# A nanobody interface on a C-type lysozyme inhibitor domain

The target was a protein from Aureimonas containing a C-type lysozyme inhibitor domain. The site was a surface of β-strands and adjoining loops, approached by a 124-residue nanobody through its complementarity-determining regions (CDRs).

Target sequence: MYRLFAAAILLAPVAASAAPVELDLPGQVQRTSVAYSCSDGVDRTADYINVGENSLAVVDIDGAPIVFVNVMSGSGARYAARQYVWWSKGDSVTLSDEMKTDDAPVTCTQKKA

Starting nanobody: QVQLVESVGGLVQPGDSLRLSCAASGPDSSTYSIAWFRQVPGKEREFVSHINWLGNTLYADSVEGRFTISRDSAKRTVYLQMNTLAPEDTAAYYCAAWDGGPFPSRNKAYYASWGQGTLVTVSS

In silico complex, binder last:
């Protein structure tokens, strides 16, 4: 006397992921990840992507990765995205929201390995 | 302001090697990015090589594989080892400093401090 058990195969939905974006830029590609300890108690990682004359920083803002573009500055390296400025000088960074001019900038220092 | 002093250049033969140094002094000089540029009379300064304070490097295509940039942070000195020199490498060599972030830049406008320059001549 055999009882047959039917096994139900549960197919989990496959989450769609965004396709990568490719940029055909001239020059050497260099990518560096730097971890920071910040004055607001939030640890941040910046991914710096450099290709020839193009310099980007990818930083999480409010839980989302945001691409910042380097723009000219009198000192340091100024990166901009939306209302945010990520301004690097040596091992230090300031993060500011230019729509909240009354707020003090967040200050960050590179975490030592 | 950061002050930069290049070593004495030289006159060499094709295929020879030469090492330049750039000594940096002043406040926070250990966290500056250092680059080498070169200039042939009548032309703009052209990018040669860069090293940042994290050790990230960049080379112009014309020198990659022949030139090596390195840093001695304890001595606040950056070196440019130039191998397999050719007459096309004849130029005044300048080191330059920028208090920027962890990316290299070929754009001379980022560099606020410059050395006096040193002549490298590769005879034909």

All structures and binding changes described here were computed, and none was measured. Residues are numbered sequentially along each chain, without an antibody numbering scheme. Each trial made substitutions in the binder and compared the result with the parent, the best design up to that point.

## CDR2, CDR3 and their neighbour CDR1

Trial 1 combined p.Asn56Arg in CDR2 with p.Trp98Phe in CDR3, and the complex was predicted to be far less stable. In the parent, binder Asn56 hydrogen-bonded to target Thr32, while binder Trp98 lay against target Gly76 and Ala77 and bonded to the Gly76 backbone. The variant could not be placed reliably on the target, so its contacts were unknown. Arginine is much longer than asparagine, and phenylalanine lacks tryptophan's ring NH, but neither could be blamed alone. Both were discarded.

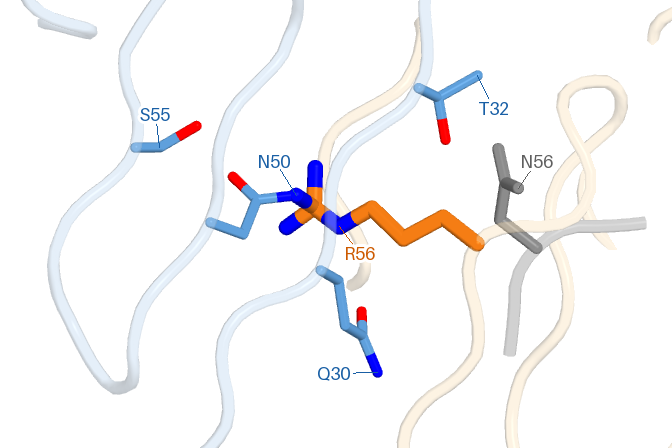
Close-up of p.Asn56Arg, with the old side chain in gray, the new one in orange and target Gln30, Thr32, Asn50 and Ser55 in blue. Dashes in these pictures mark polar contacts in a single prediction; the text follows the consensus of the predictions, so the two can differ.

With p.Thr31Tyr in CDR1 and p.Pro104Leu in CDR3, the binder outperformed the parent in the model in trial 2. Binder Thr31 had only grazed target Gly90, whereas the larger tyrosine rested on Gly90 and Asp91, contacts that binder Trp53 gave up. Binder Leu104 lay against target Asn50, as the proline had. Elsewhere, binder Leu54 gained packing on target Thr32 and Tyr48, binder Asn56 bonded to target Asn50, and binder Trp98 lost its hydrogen bond. The credit could not be divided, and both substitutions were carried forward.

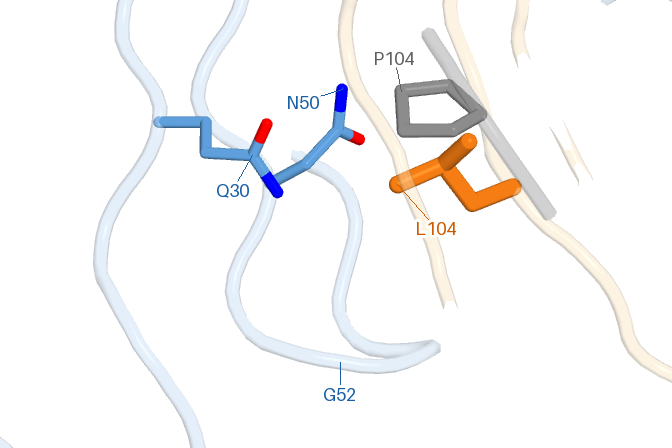
Close-up of p.Pro104Leu with target Gln30, Asn50 and Gly52.

In trial 3, the predicted effect of p.Phe103Lys on binding was an improvement. Binder Phe103 had packed against target Asn70 and Ala77. Lysine kept both contacts and added a hydrogen bond to Asn70, suggesting that a flexible chain with a polar tip suited this partly polar patch. Binder Tyr31 also gained hydrogen bonds to target Gln110 and Lys112, and binder Pro102 reached target Ser88, although binder Trp98 left target Ser75. This variant became the parent.

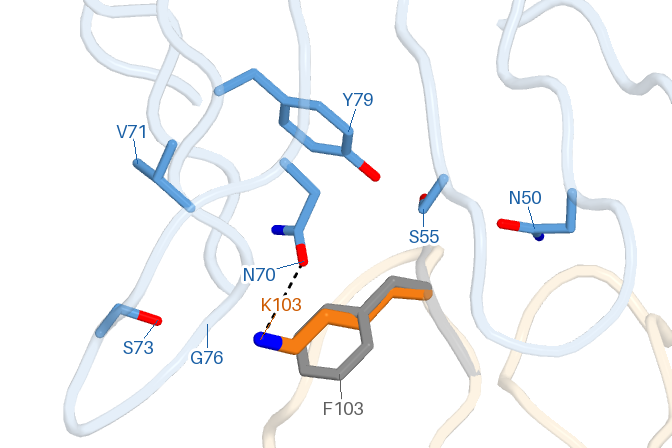
Close-up of p.Phe103Lys with target Asn50, Ser55, Asn70, Val71, Ser73, Gly76 and Tyr79.

## The CDR2 contact patch and the flank of CDR3

In trial 4, p.Thr57His appeared to leave the modelled binder no better or worse at binding. Binder residue 57 hydrogen-bonded to target Gln30 through its backbone both before and after, which probably made the side chain unimportant. The parent kept threonine.

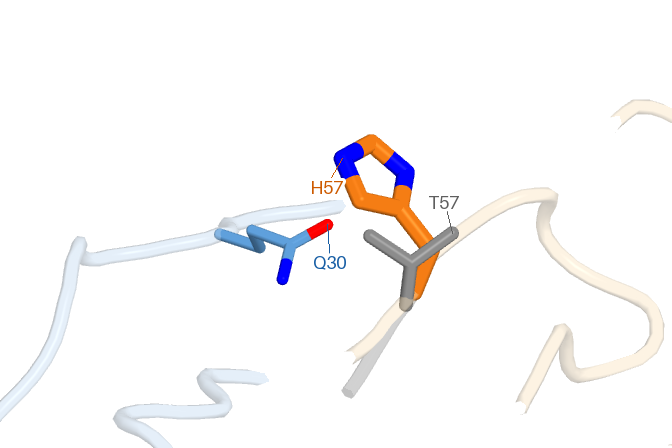
Close-up of p.Thr57His with target Gln30.

Under p.Leu54Val, in trial 5, predicted affinity fell sharply. Binder Leu54 had spanned target Thr32 and Tyr48, but valine, one carbon shorter, reached only Thr32. Binder Tyr31 also lost its bonds to target Gln110 and Lys112. Leucine's reach to the aromatic ring may therefore have helped seat the neighbouring loop as well, and leucine stayed.

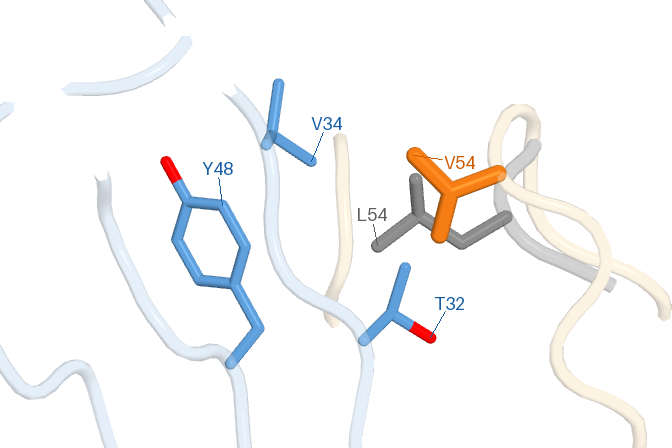
Close-up of p.Leu54Val with target Thr32, Val34 and Tyr48.

Trial 6 introduced p.Tyr110Pro in CDR3, and the complex was predicted to be about as stable as before. Binder Tyr110 only brushed target Ser73 in this parent, and proline made no lasting contact. A hydrogen bond from binder Ser105 to target Glu53 also disappeared without evident cost. The position seemed peripheral, and the substitution was not kept.

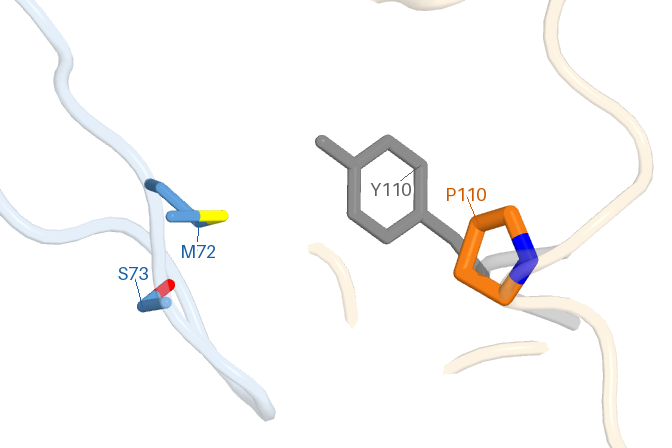
Close-up of p.Tyr110Pro with target Met72 and Ser73.

With p.Asn56His in place, the binder was predicted to surpass the parent in trial 7. Binder Asn56 had packed against target Gln30 and hydrogen-bonded to Thr32 and Asn50. Histidine preserved all of this and also reached target Arg31. Its ring can both donate and accept hydrogen bonds, so it plausibly added surface without giving up asparagine's polar role. His56 joined the parent.

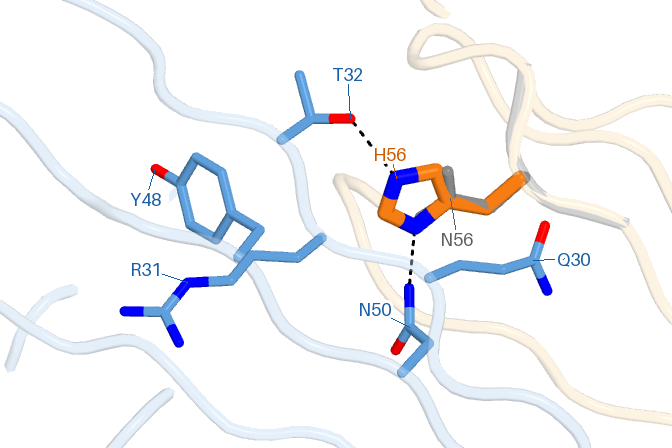
Close-up of p.Asn56His with target Gln30, Arg31, Thr32, Tyr48 and Asn50.

## The loops around target Tyr48 and Asn50

In trial 8, the computed effect of p.Pro102Gly was neutral. Binder Pro102 had rested on target Tyr48 and Ser88, with a backbone hydrogen bond to Asn50. Glycine lost the packing but kept the bond, and binder Lys103 gained a bond to the backbone of target Gly76. The proline ring thus seemed dispensable, or its loss was compensated. The parent was unchanged.

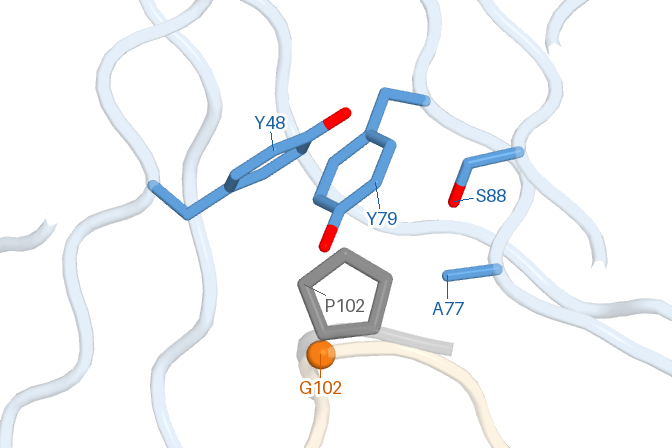
Close-up of p.Pro102Gly with target Tyr48, Ala77, Tyr79 and Ser88.

In the model, p.Leu104Ala left the binder worse at binding in trial 9. Binder Leu104 had packed against target Asn50, whereas alanine only skimmed Asn50, Gly52, Glu53 and Ser55. A methyl group was probably too small to cover this surface, and a new contact between binder Pro102 and target Ala77 did not make up for it. Leucine was retained.

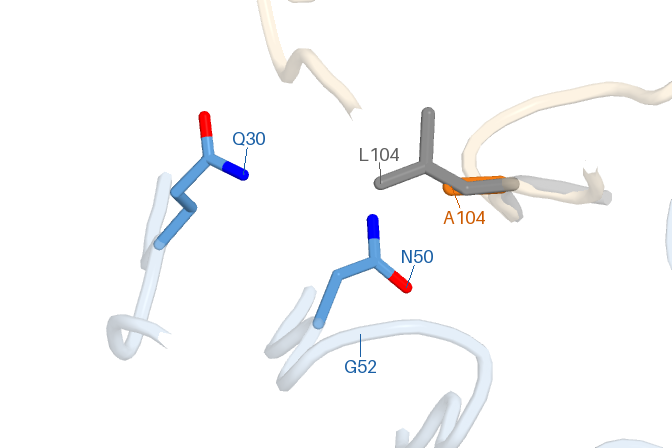
Close-up of p.Leu104Ala with target Gln30, Asn50 and Gly52.

Under p.Tyr31Thr and p.His56Phe together, in trial 10, predicted affinity dropped steeply. Binder Thr31 still touched target Gly90, but lost tyrosine's packing on Asp91 and its bonds to Gln110 and Lys112. Binder Phe56 lay against target Gln30, Arg31, Thr32, Tyr48 and Asn50, yet could not form histidine's bonds to Thr32 and Asn50. Among other shifts, binder Trp53 returned to target Gly90 and Asp91, and binder Leu104 left target Asn50. Broader packing apparently did not replace the polar contacts, though the two substitutions' shares were unresolved. Neither was kept.

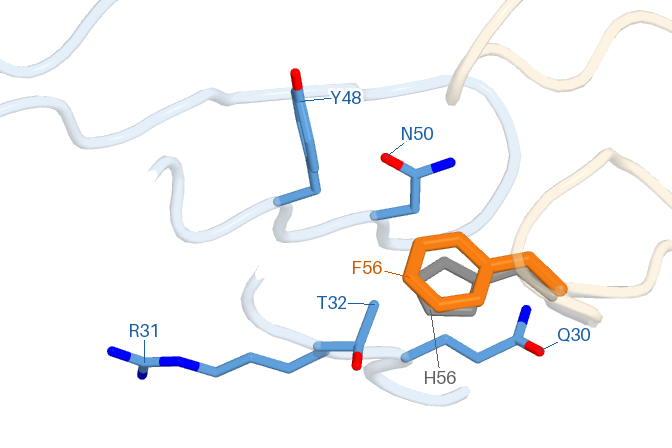
Close-up of p.His56Phe with target Gln30, Arg31, Thr32, Tyr48 and Asn50.

When the binder acquired p.Pro102Phe in trial 11, the complex was predicted to be much less stable. Phenylalanine kept proline's contacts with target Tyr48, Ser88 and Asn50, and the losses appeared elsewhere: binder Tyr31 parted from target Gln110, binder Trp53 from target Val34, and binder Lys103 from target Ala77. Since glycine had been tolerated, the likely problem was a bulky ring displacing the surrounding loops. Proline stayed.

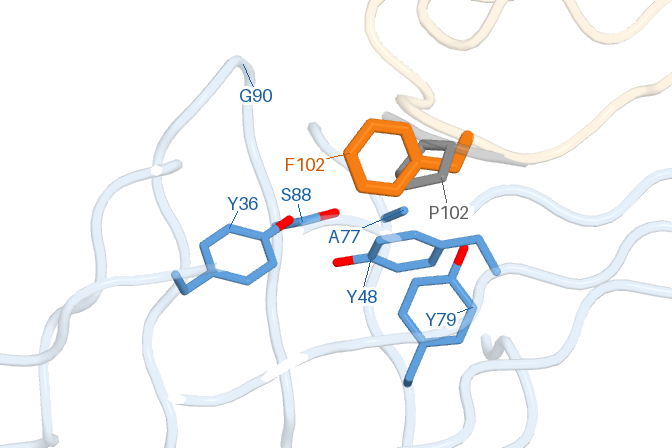
Close-up of p.Pro102Phe with target Tyr36, Tyr48, Ala77, Tyr79, Ser88 and Gly90.

With p.Thr57Gln, the binder roughly matched the parent in the predictions for trial 12. The binder's backbone bond to target Gln30 persisted, as it had with histidine, again suggesting that the main chain did the work here. The substitution was not adopted.

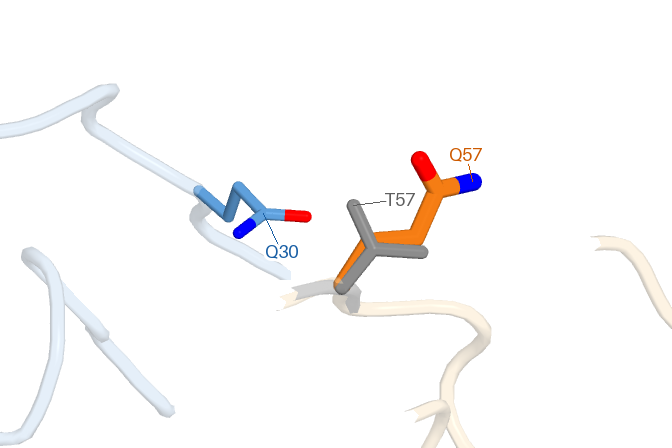
Close-up of p.Thr57Gln with target Gln30.

## From the target's Gly76 loop back to its strands

Trial 13 paired p.Gly55Val with p.Lys103Gln, and their predicted effect on binding was neutral. Binder residue 55 only grazed target Gln30 as either glycine or valine. Binder Gln103 kept lysine's packing on target Asn70 and Ala77 and bonded to the Gly76 backbone. Binder Asp99 also gained contact with target Ser75, and the backbone of binder Leu104 bonded to target Ser55. A positive charge at 103 therefore seemed unnecessary, although opposing effects of the two substitutions could not be excluded. The parent stood.

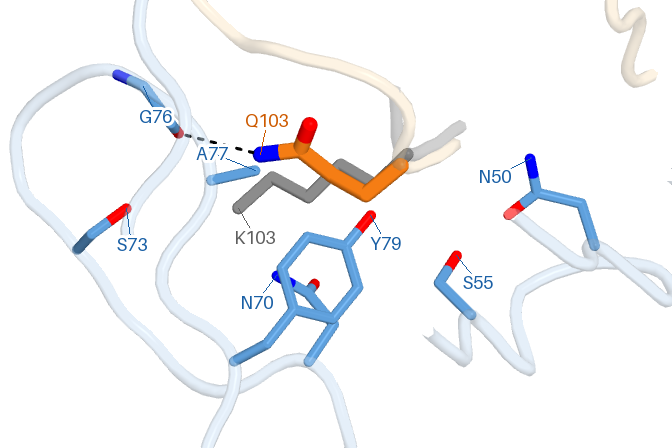
Close-up of p.Lys103Gln with target Asn50, Ser55, Asn70, Ser73, Gly76, Ala77 and Tyr79.

In trial 14, p.Asp99Gln appeared to leave the modelled binder far worse at binding. Binder Asp99 had formed a backbone-to-backbone hydrogen bond with target Gly76. With glutamine that bond vanished, leaving only glancing contact with target Gly74, Ser75 and Gly76. The side chain may have influenced where the main chain sat, and aspartate was retained.

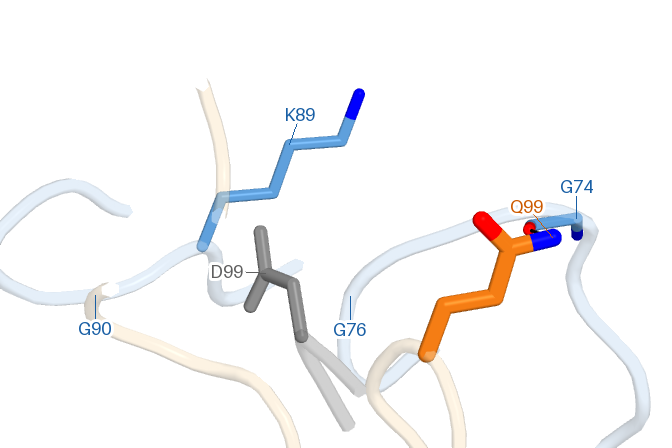
Close-up of p.Asp99Gln with target Gly74, Gly76, Lys89 and Gly90.

Under p.Asp99Glu, in trial 15, predicted affinity hardly moved. Glutamate preserved the binder's main-chain bond to target Gly76 and added a bond to the backbone of target Gly90. Glutamate and glutamine are nearly the same size, so their contrast pointed to the negative charge, although no salt bridge was seen to explain it. The parent kept aspartate.

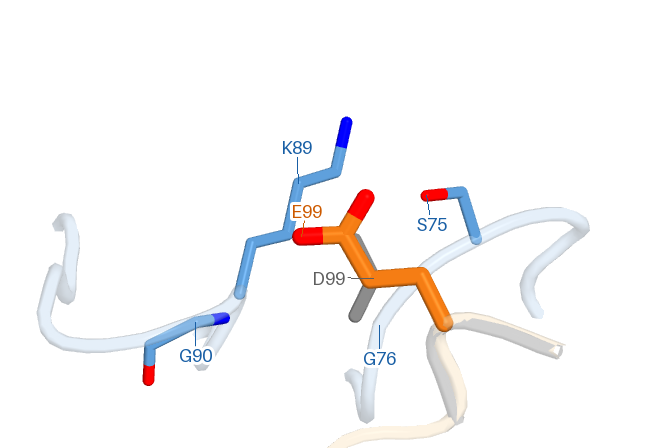
Close-up of p.Asp99Glu with target Ser75, Gly76, Lys89 and Gly90.

With both p.Pro102His and p.Leu104Thr, in trial 16, the complex was expected to be less stable. Binder His102 kept proline's contacts and added a bond to target Ser88. Binder Thr104 still packed against target Asn50 and added bonds to Gly52 and Ser55. However, binder Tyr31 traded its bond to target Gln110 for one to Asp91, and binder Trp53 lost target Val34 and Gln110. This resembled the disturbance seen with phenylalanine at 102, though removing leucine may also have contributed. Extra hydrogen bonds were not enough, and the pair was dropped.

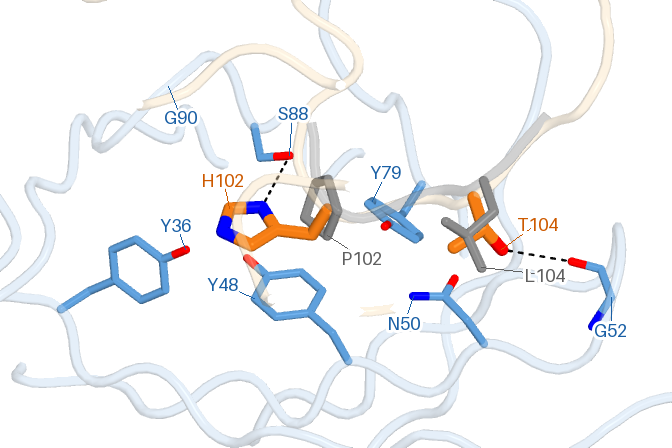
Close-up of p.Pro102His and p.Leu104Thr with target Tyr36, Tyr48, Asn50, Gly52, Tyr79, Ser88 and Gly90.

With p.His56Asp in place, the binder was predicted to underperform the parent in trial 17. Aspartate kept histidine's contacts with target Gln30 and Asn50 but lost the packing on Arg31 and the bond to Thr32. It is shorter and, when charged, can only accept hydrogen bonds, which may explain why it fitted less well. Histidine remained.

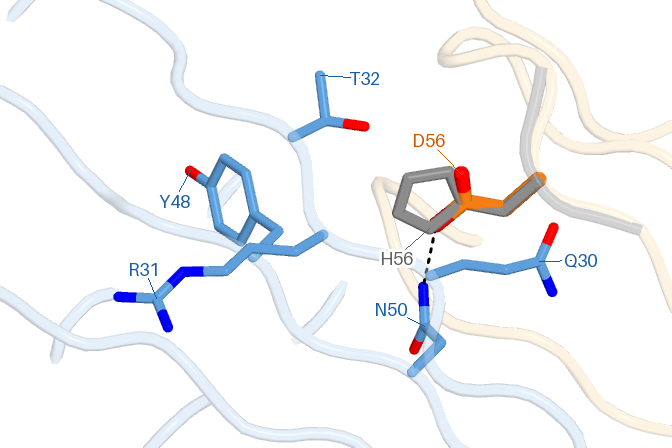
Close-up of p.His56Asp with target Gln30, Arg31, Thr32, Tyr48 and Asn50.

## The whole interface

The best design carried p.Thr31Tyr, p.Asn56His, p.Phe103Lys and p.Pro104Leu. It was predicted to bind far better than the starting nanobody, with a confidently modelled interface.

Final nanobody: QVQLVESVGGLVQPGDSLRLSCAASGPDSSYYSIAWFRQVPGKEREFVSHINWLGHTLYADSVEGRFTISRDSAKRTVYLQMNTLAPEDTAAYYCAAWDGGPKLSRNKAYYASWGQGTLVTVSS

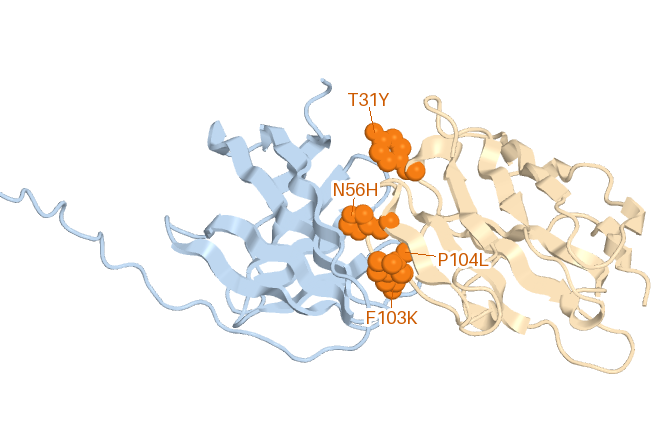
The final complex, with the target in pale blue, the binder in pale orange and side chains that differ from the start as orange spheres.

In CDR2, the predictions favored leucine at binder position 54, long enough to span target Thr32 and Tyr48, and histidine at 56, combining ring packing with bonds to target Thr32 and Asn50. In CDR1 they favored tyrosine at 31, reaching target Gly90, Asp91, Gln110 and Lys112, though it was never tested alone.

In CDR3 they favored an acidic residue at 99, a compact one at 102, lysine or possibly glutamine at 103 against target Asn70 and Ala77, and leucine's bulk at 104 over target Asn50. Binder Trp53 on target Val34 and Gln110, binder Leu58 on target Gly52, and the salt bridge from binder Arg106 to target Glu53 completed the interface but were never varied. Binder positions 57 and 110 tolerated the substitutions tried.

The predictions argued against shortening the leucines at 54 and 104, putting aspartate at 56, neutralizing 99 or crowding 102 with an aromatic ring. Overall, they favored side chains that fitted their own patch while leaving the neighbouring loops seated on the target.